Nanobody design against a Sphingomonas tlde1 domain-containing protein

The starting design is a nanobody (VHH) modelled against a tlde1 domain-containing protein from an unclassified Sphingomonas, possibly just one domain of that protein. All structures and binding effects here are computed predictions, not experimental measurements.

Target sequence: MLLIQYYRRSGGLFLQQSDAKLPLGRGYSGTGSGRNNPDLSGVRNVGPIPSGRWLMRADVAASARFAKPVIGLEPLAGTATFGRSGFLVHGDNAAGDASRGCIVLSRGLRQVLSGLIAEGHDVLTVV

Starting nanobody: EVQLVESGGGVVQPGGSLRLSCVASRIIPRLNLVAWYRQTPGNQRDWLATITLGGLTMYADSVKGRFTVSRDNAKNTVYLQMNSLRPEDTALYYCRDFVTGYWGQGTLVTVSS

Modelled complex:
């Protein structure tokens, strides 16, 4: 089973499969004091995406605001969201402050995730 | 049944170069997300480099600037060009396709004076 993992504190994106772990790159989630700060995942518009399991969805409607690909994130059962919603994986801006809770990844990394979704690997584990 | 075959390993002097190949069998019609690893006795496999289907490359700090991963999709093959080899690069080298989860058998690289 292929596991896709995003680590809030480091911003690291990894694949894990059986006995192999593959670092893919880094992003960020959250803004200001909440940027990559898991302690603030409960704080709307500040903290990073909450930990848990998230269903990745390609080509969501909100993508009109962001360069493609844009990936929607829906919480799976057992994922505490603290009343927060509207999470995406999307691209950065020139200032490097494009997140209020969404995961920001490079275009190349978003293309990798889109390809994994197309192969049936559509669960993101946020740690 | 062997799904990936590494080749190109051998004995080389420090400062030398080798080019490794990772060739897929027909059970893997197209290599996708491919990574190179190496392993010394008694240790876990260490990640070295990755190449995506679209050509994005990533490298471990230990090999950055010395190793280059590339692919030839017409031949369903991924390469690892290793330059400026050092004795600490001596290891068994593996490729893995992360979409299918297959490993190769490994190819031995020995760097010795």
């Amino acid at each position: 089973m292929l596991l896709i993992q995003y680590y809030r504190r480091s911003g690291g994106l990894f694949l894990q499969q059986s006995d192999a772990k593959l670092p893919l790159g880094r992003g960020y989630s959250g803004t200001g004091s909440g940027r990559n700060n898991p302690d603030l995942s409960g704080v709307r518009n500040v903290g990073p995406i909450p930990s848990g399991r998230w269903l990745m969805r390609a080509d969501v409607a909100a993508s009109a605001r962001f360069a493609k690909p844009v990936i929607g994130l829906e919480p799976l059962a057992g994922t505490a969201t603290f009343g927060r919603s509207g999470f995406l994986v999307h691209g950065d801006n020139a200032a490097g402050d494009a997140s209020r809770g969404c995961i920001v990844l490079s275009r190349g990394l978003r293309q990798v995730l889109s390809g994994l979704i197309a192969e049936g690997h559509d669960v993101l584990t946020v740690v | 049944e062997v799904q990936l075959v590494e080749s190109g390993g051998g004995v080389v002097q420090p400062g030398g170069s080798l080019r490794l190949s990772c060739v897929a069998s027909r059970i893997i019609p197209r290599l996708n997300l491919v990574a190179w690893y190496r392993q010394t006795p008694g240790n876990q496999r260490d990640w070295l480099a990755t190449i995506t289907l679209g050509g994005l490359t990533m490298y471990a700090d230990s090999v950055k600037g010395r190793f280059t991963v590339s692919r030839d999709n017409a031949k369903n093959t991924v390469y690892l060009q290793m330059n400026s080899l050092r004795p600490e690069d001596t290891a068994l080298y593996y490729c893995r396709d992360f979409v299918t989860g297959y490993w190769g058998q490994g190819t031995l690289v020995t760097v010795s004076s």

Residues are numbered sequentially along each chain, not by an antibody scheme. The nanobody lies across the target's strands, where Leu33 of CDR1, framework Trp47, Thr50 of CDR2 and Phe98 of CDR3 gather around target Leu22. Nanobody Tyr37 hydrogen-bonds to the backbone of target Lys21, and nanobody Arg96 forms a salt bridge with target Asp19. The nanobody's Thr52, Leu56 and Val99 reach the target's helical residues Val112, Gly108 and Glu119, respectively.

Every replacement is in the nanobody, and each trial is built on and compared with the best design so far, the incumbent.

1. What does L56F do in CDR2? It is predicted to impair binding. Leu56 rests against target Gly108, and the phenylalanine keeps that contact while also reaching target Leu109. The added contact does not explain the loss, though a rigid ring may fit this helix surface less comfortably than leucine.

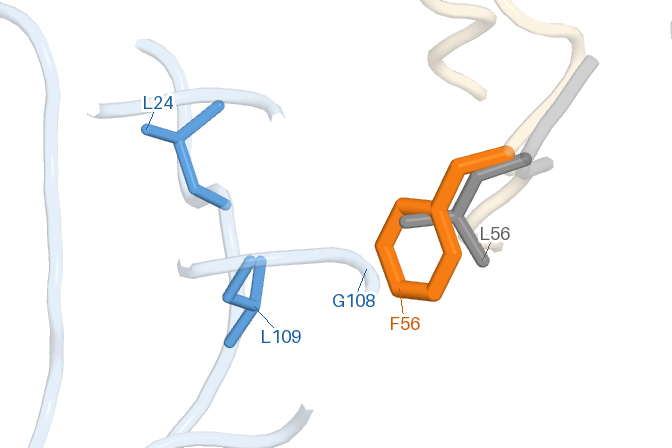
L56F beside target Leu24, Gly108 and Leu109, with the old side chain gray, the new one orange and target residues blue. Throughout, dashed lines are the polar contacts of just the one model drawn; only those that persist from model to model count as bonds in the text.

2. How does N32R, in CDR1, compare with the incumbent? Predicted affinity is essentially unchanged. Asn32 only grazes target Glu119, whereas arginine lies against it and forms a salt bridge. The charge pair may only repay the cost of shedding water and restraining a long side chain. Asn32 stays.

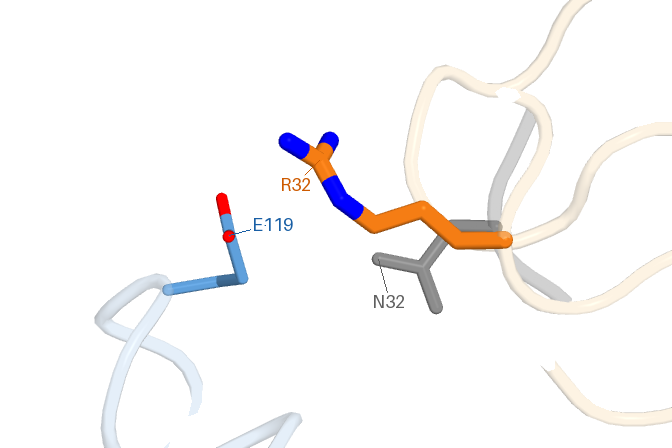
N32R and target Glu119.

3. What follows from F98N in CDR3? Predicted affinity decreases sharply. Phe98 contacts target Leu15, Gln17, Ala20 and Leu22, and its backbone hydrogen-bonds to Gln17. With asparagine, the nanobody cannot be placed reliably. A small polar side chain probably leaves this largely nonpolar patch poorly covered.

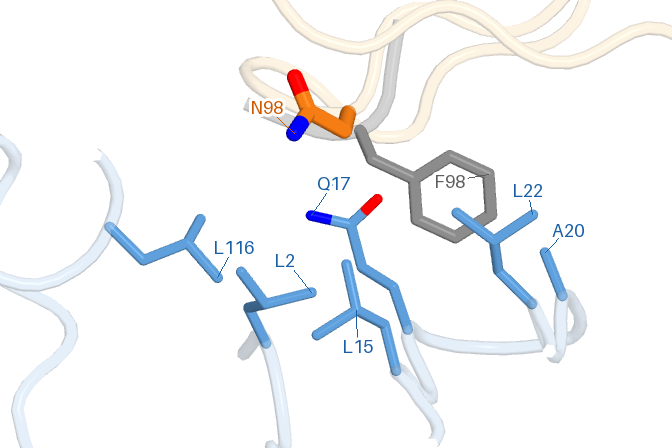
F98N laid onto the earlier design's pose, with target Leu2, Leu15, Gln17, Ala20, Leu22 and Leu116.

4. How does L56F fare together with R96S in CDR3? The pair comes out ahead in the prediction and becomes the incumbent. Arg96 had touched target Gln17 and Ala20, with a hydrogen bond to Gln17 and the salt bridge to Asp19. Neither Ser96 nor Phe56 holds a consistent contact. Nanobody Ala35 now meets target Leu22, while nanobody Thr52 leaves target Val112. Since L56F alone ranks worse, R96S is the likely source of the gain, perhaps because removing a bulky, charged side chain lets the nanobody settle closer to Leu22.

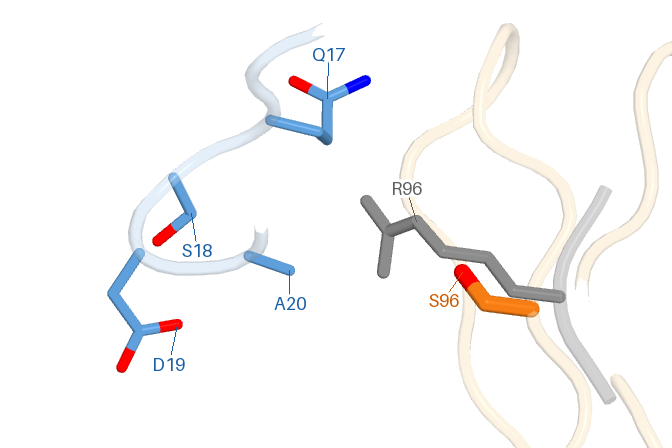
R96S with target Gln17, Ser18, Asp19 and Ala20.

5. What is the effect of F56L, which returns position 56 to leucine? It is expected to enhance affinity and is carried forward. Leucine regains the contact with target Gly108 that the ring lacked, and nanobody Thr52 again meets target Val112. Leucine thus outranks phenylalanine with either residue at 96. The incumbent now differs from the start only by R96S, which isolates that replacement's predicted benefit.

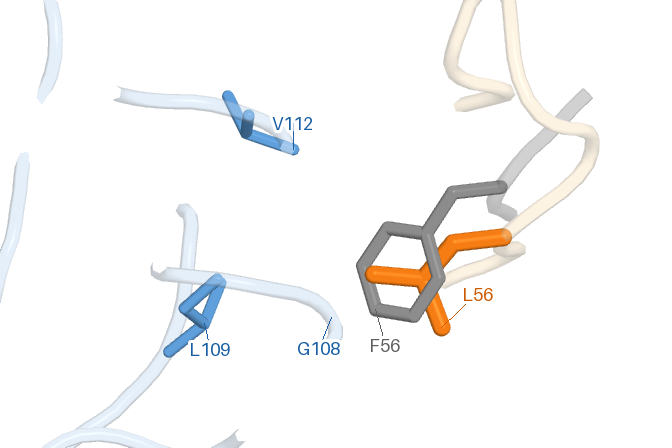
F56L with target Gly108, Leu109 and Val112.

6. What does N32R do now that Ser96 is present? It ranks about level with the incumbent and is not kept. Arginine again turns a glancing touch on target Glu119 into a salt bridge, while nanobody Leu33 loses contact with target Leu22. In both backgrounds, the charge pair brings no clear predicted gain.

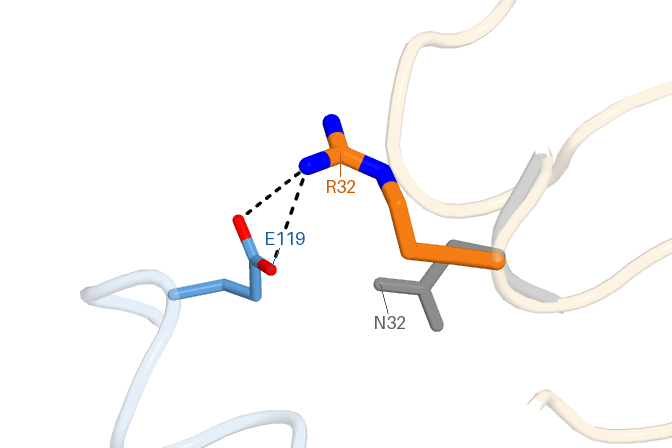
N32R near target Glu119.

7. How does T50L, in CDR2, affect the design? It ranks far worse. Both threonine and leucine contact target Leu22. Nanobody Val99 loses its contact with target Glu119, which instead forms a salt bridge with nanobody Arg30. This rearrangement suggests that the larger side chain crowds Leu22 and shifts the nanobody, even though leucine suits the patch chemically.

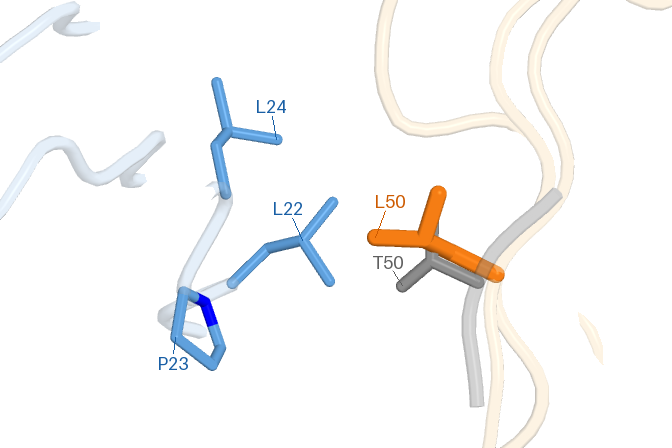
T50L with target Leu22, Pro23 and Leu24.

8. Where does L33F, in CDR1, leave the design? It comes out far behind in the prediction. Leu33 nestles against target Leu15 and Leu22, but the phenylalanine variant has no dependable binding position. Both side chains are hydrophobic, so size or shape is the likelier problem.

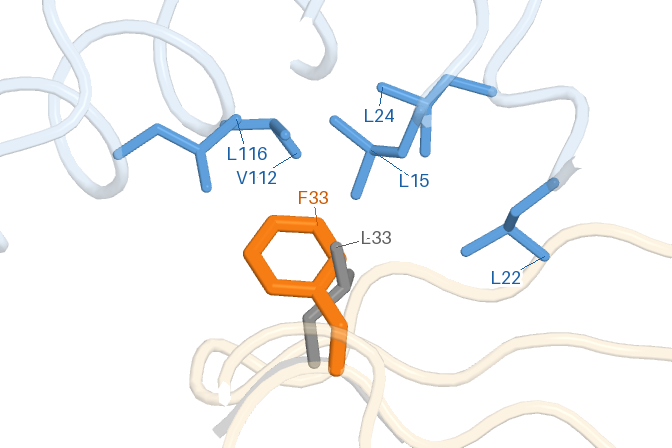
L33F with target Leu15, Leu22, Leu24, Val112 and Leu116.

9. What happens when L33W is combined with T52S in CDR2? The pair is predicted to impair binding severely. In the incumbent, Leu33 contacts target Leu15 and Leu22, and Thr52 contacts target Val112; the variant's placement is too uncertain to assign contacts. Trial 8 casts suspicion on the large ring at 33, but this trial cannot separate the two replacements.

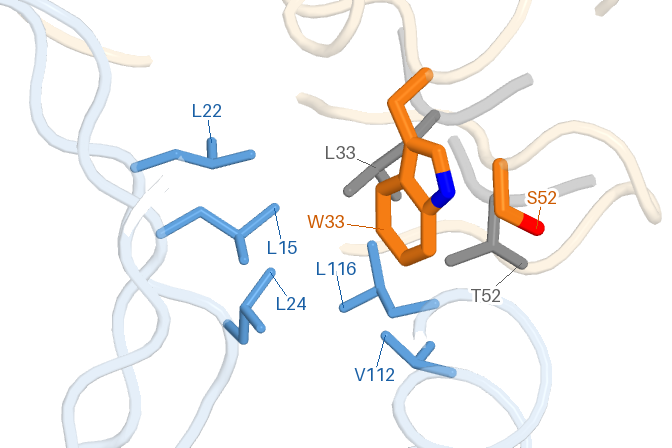
L33W and T52S with target Leu15, Leu22, Leu24, Val112 and Leu116.

10. What comes of G101K in CDR3? It is expected to reduce affinity greatly. Gly101 only brushes target Gln17. Lysine lies against both Gln17 and target Met1, but nanobody Ala35 loses target Leu22. A side chain here may push the nanobody off its seat, or the loop may need glycine's backbone freedom.

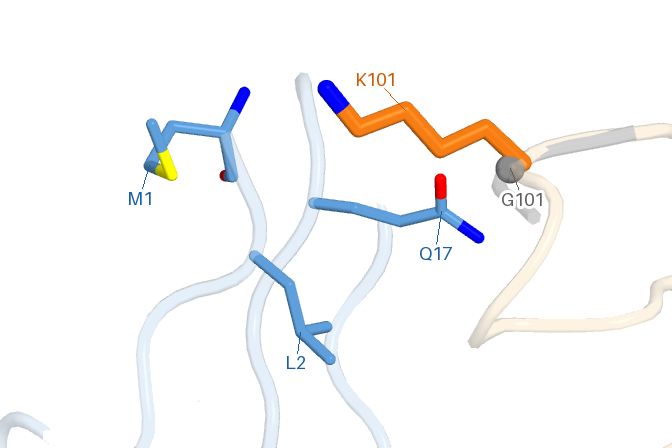
G101K with target Met1, Leu2 and Gln17.

11. And what of the opposite charge, G101D? It ranks worse than the incumbent. Aspartate makes fuller contact with target Gln17 than glycine does and hydrogen-bonds to target Ser18, yet the contact between nanobody Ala35 and target Leu22 again disappears. With both charges behind, the trouble may be the loss of glycine itself.

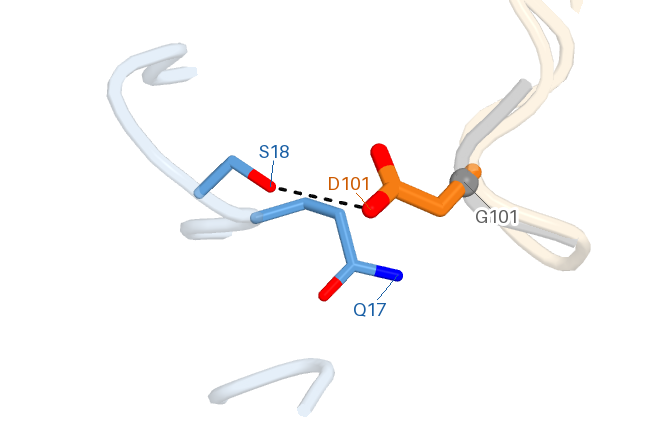
G101D with target Gln17 and Ser18.

12. How do S96A and D97N, neighbors in CDR3, perform together? Predicted affinity decreases. Ser96 and Asp97 each skim target Gln17, and neither new residue keeps a regular contact. Nanobody Leu33 trades target Leu15 and Leu22 for Val112, nanobody Ala35 leaves Leu22, and nanobody Arg30 pairs with target Glu119. The nanobody seems to slide from the strands toward the helical surface, though neither replacement can be blamed individually.

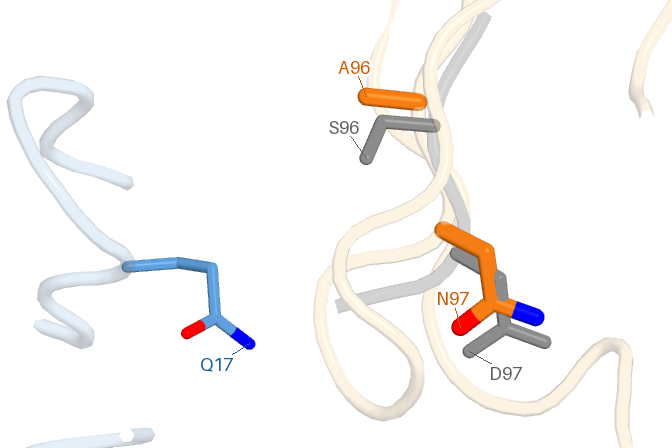
S96A and D97N with target Gln17.

13. What does T52S do on its own? It is predicted to improve binding and joins the incumbent. Thr52 sits against target Val112, while serine, one methyl group smaller, only just reaches it. Nanobody Leu33 also loses target Leu15. These thinner contacts do not explain the gain, although slight crowding may be relieved. The result points to L33W as the cause of the loss in trial 9.

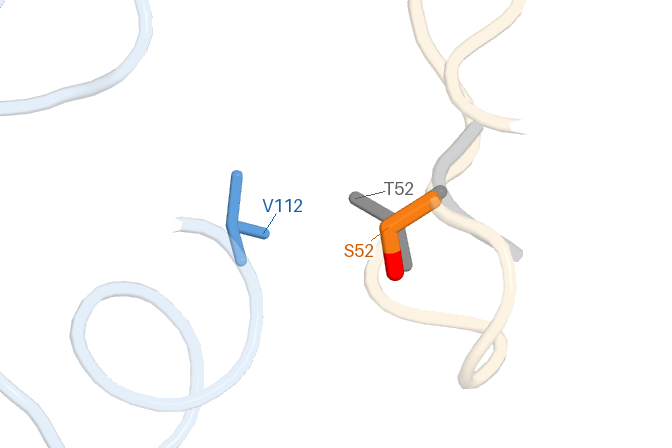
T52S and target Val112.

14. How does G101D rank with Ser52 in place? It falls far behind in the prediction. Aspartate again sits more fully against target Gln17 than glycine, but this time lacks the hydrogen bond to target Ser18. It may bear the cost of replacing glycine with less compensation than before.

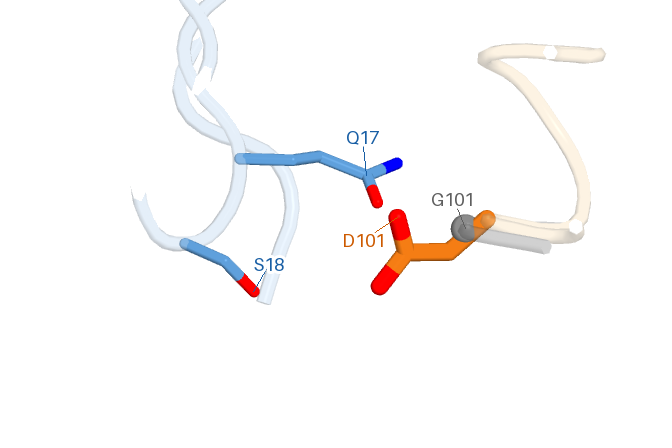
G101D near target Gln17 and Ser18.

15. What about G101R at the same position? It is expected to reduce affinity. Arginine extends glycine's faint touch on target Gln17 into contact with Gln17 and Met1. Target Gln17 gains a hydrogen bond to nanobody Ser96 but loses the one to the backbone of nanobody Phe98. As with lysine and aspartate, an added side chain appears to disturb how CDR3 sits.

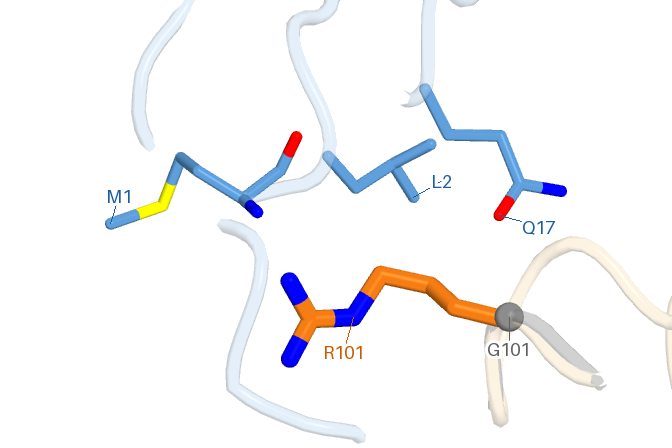
G101R with target Met1, Leu2 and Gln17.

16. How does the design respond to F98L? It ranks far worse. Phe98 spans target Leu15, Gln17, Ala20 and Leu22, whereas the leucine variant yields no trustworthy arrangement of the complex. Hydrophobicity alone seems insufficient here, and the broad, flat ring probably matters.

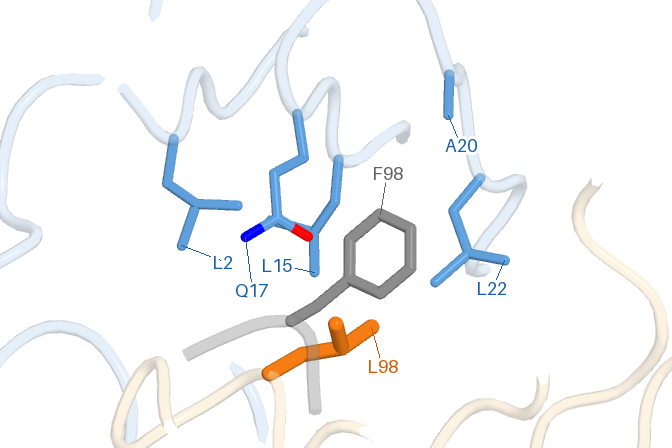
F98L with target Leu2, Leu15, Gln17, Ala20 and Leu22.

17. What is the result of F98V? Predicted affinity decreases steeply. Valine still touches target Gln17 and Leu22, but gives up Leu15, Ala20 and the backbone hydrogen bond. Nanobody Leu33 and Thr50 both leave target Leu22, and nanobody Tyr37 swaps its bond to the backbone of target Lys21 for a bond to Gln17 and contact with Ala20. The ring therefore appears to hold the surrounding interface in register.

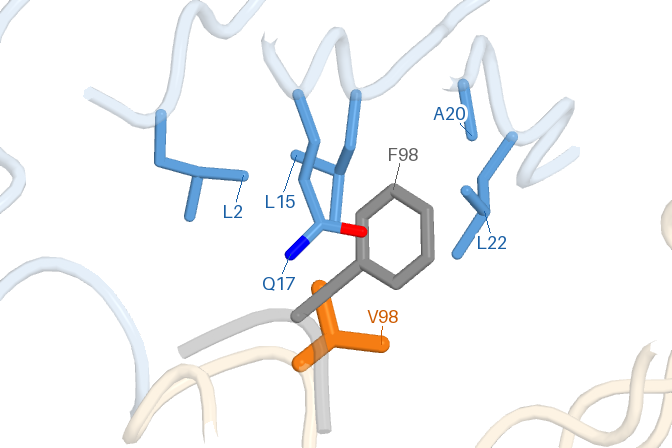
F98V with target Leu2, Leu15, Gln17, Ala20 and Leu22.

The best design overall is the one from trial 13, carrying R96S and T52S. It ranks far better than the start, and its interface is predicted with confidence.

Final nanobody: EVQLVESGGGVVQPGGSLRLSCVASRIIPRLNLVAWYRQTPGNQRDWLATISLGGLTMYADSVKGRFTVSRDNAKNTVYLQMNSLRPEDTALYYCSDFVTGYWGQGTLVTVSS

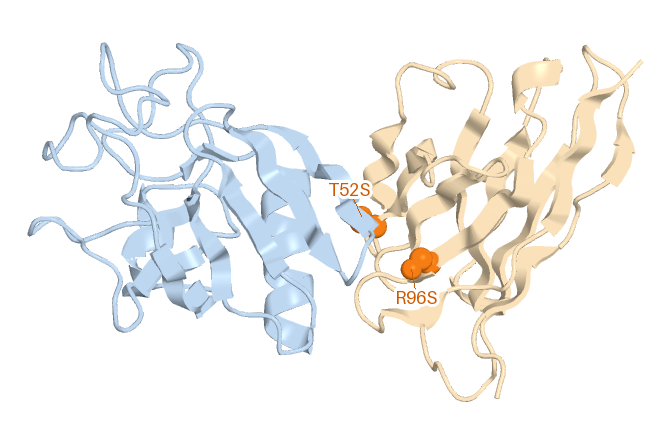
The whole final complex, with the target pale blue, the nanobody pale orange and the side chains that differ from the start as orange spheres.

The predictions favor a close, mostly nonpolar fit around target Leu22, supplied by nanobody Leu33, Ala35, Trp47, Thr50 and Phe98. Position 98 prefers its aromatic ring, which also covers target Leu15, Gln17 and Ala20, to every smaller side chain tried. Positions 33 and 50 favor leucine and threonine, respectively, over bulkier alternatives, and leucine at 56 suits target Gly108 and Leu109.

Hydrogen bonds link nanobody Tyr37 to the backbone of target Lys21, and the backbones of nanobody Phe98 and Val99 to target Gln17 and His121, respectively. Nanobody Met58 against target Leu24 and Trp103 against target Ala20 complete the surface, though these two positions are untested.

Around this core, the predictions favor small residues: serine at nanobody positions 52 and 96, and glycine at 101. They argue against rings at 33 or 56, extra bulk at 50 and charged side chains at 101. Salt bridges alone are a poor guide here, since adding one to target Glu119 brings no predicted gain, and the best design does without the original one to target Asp19.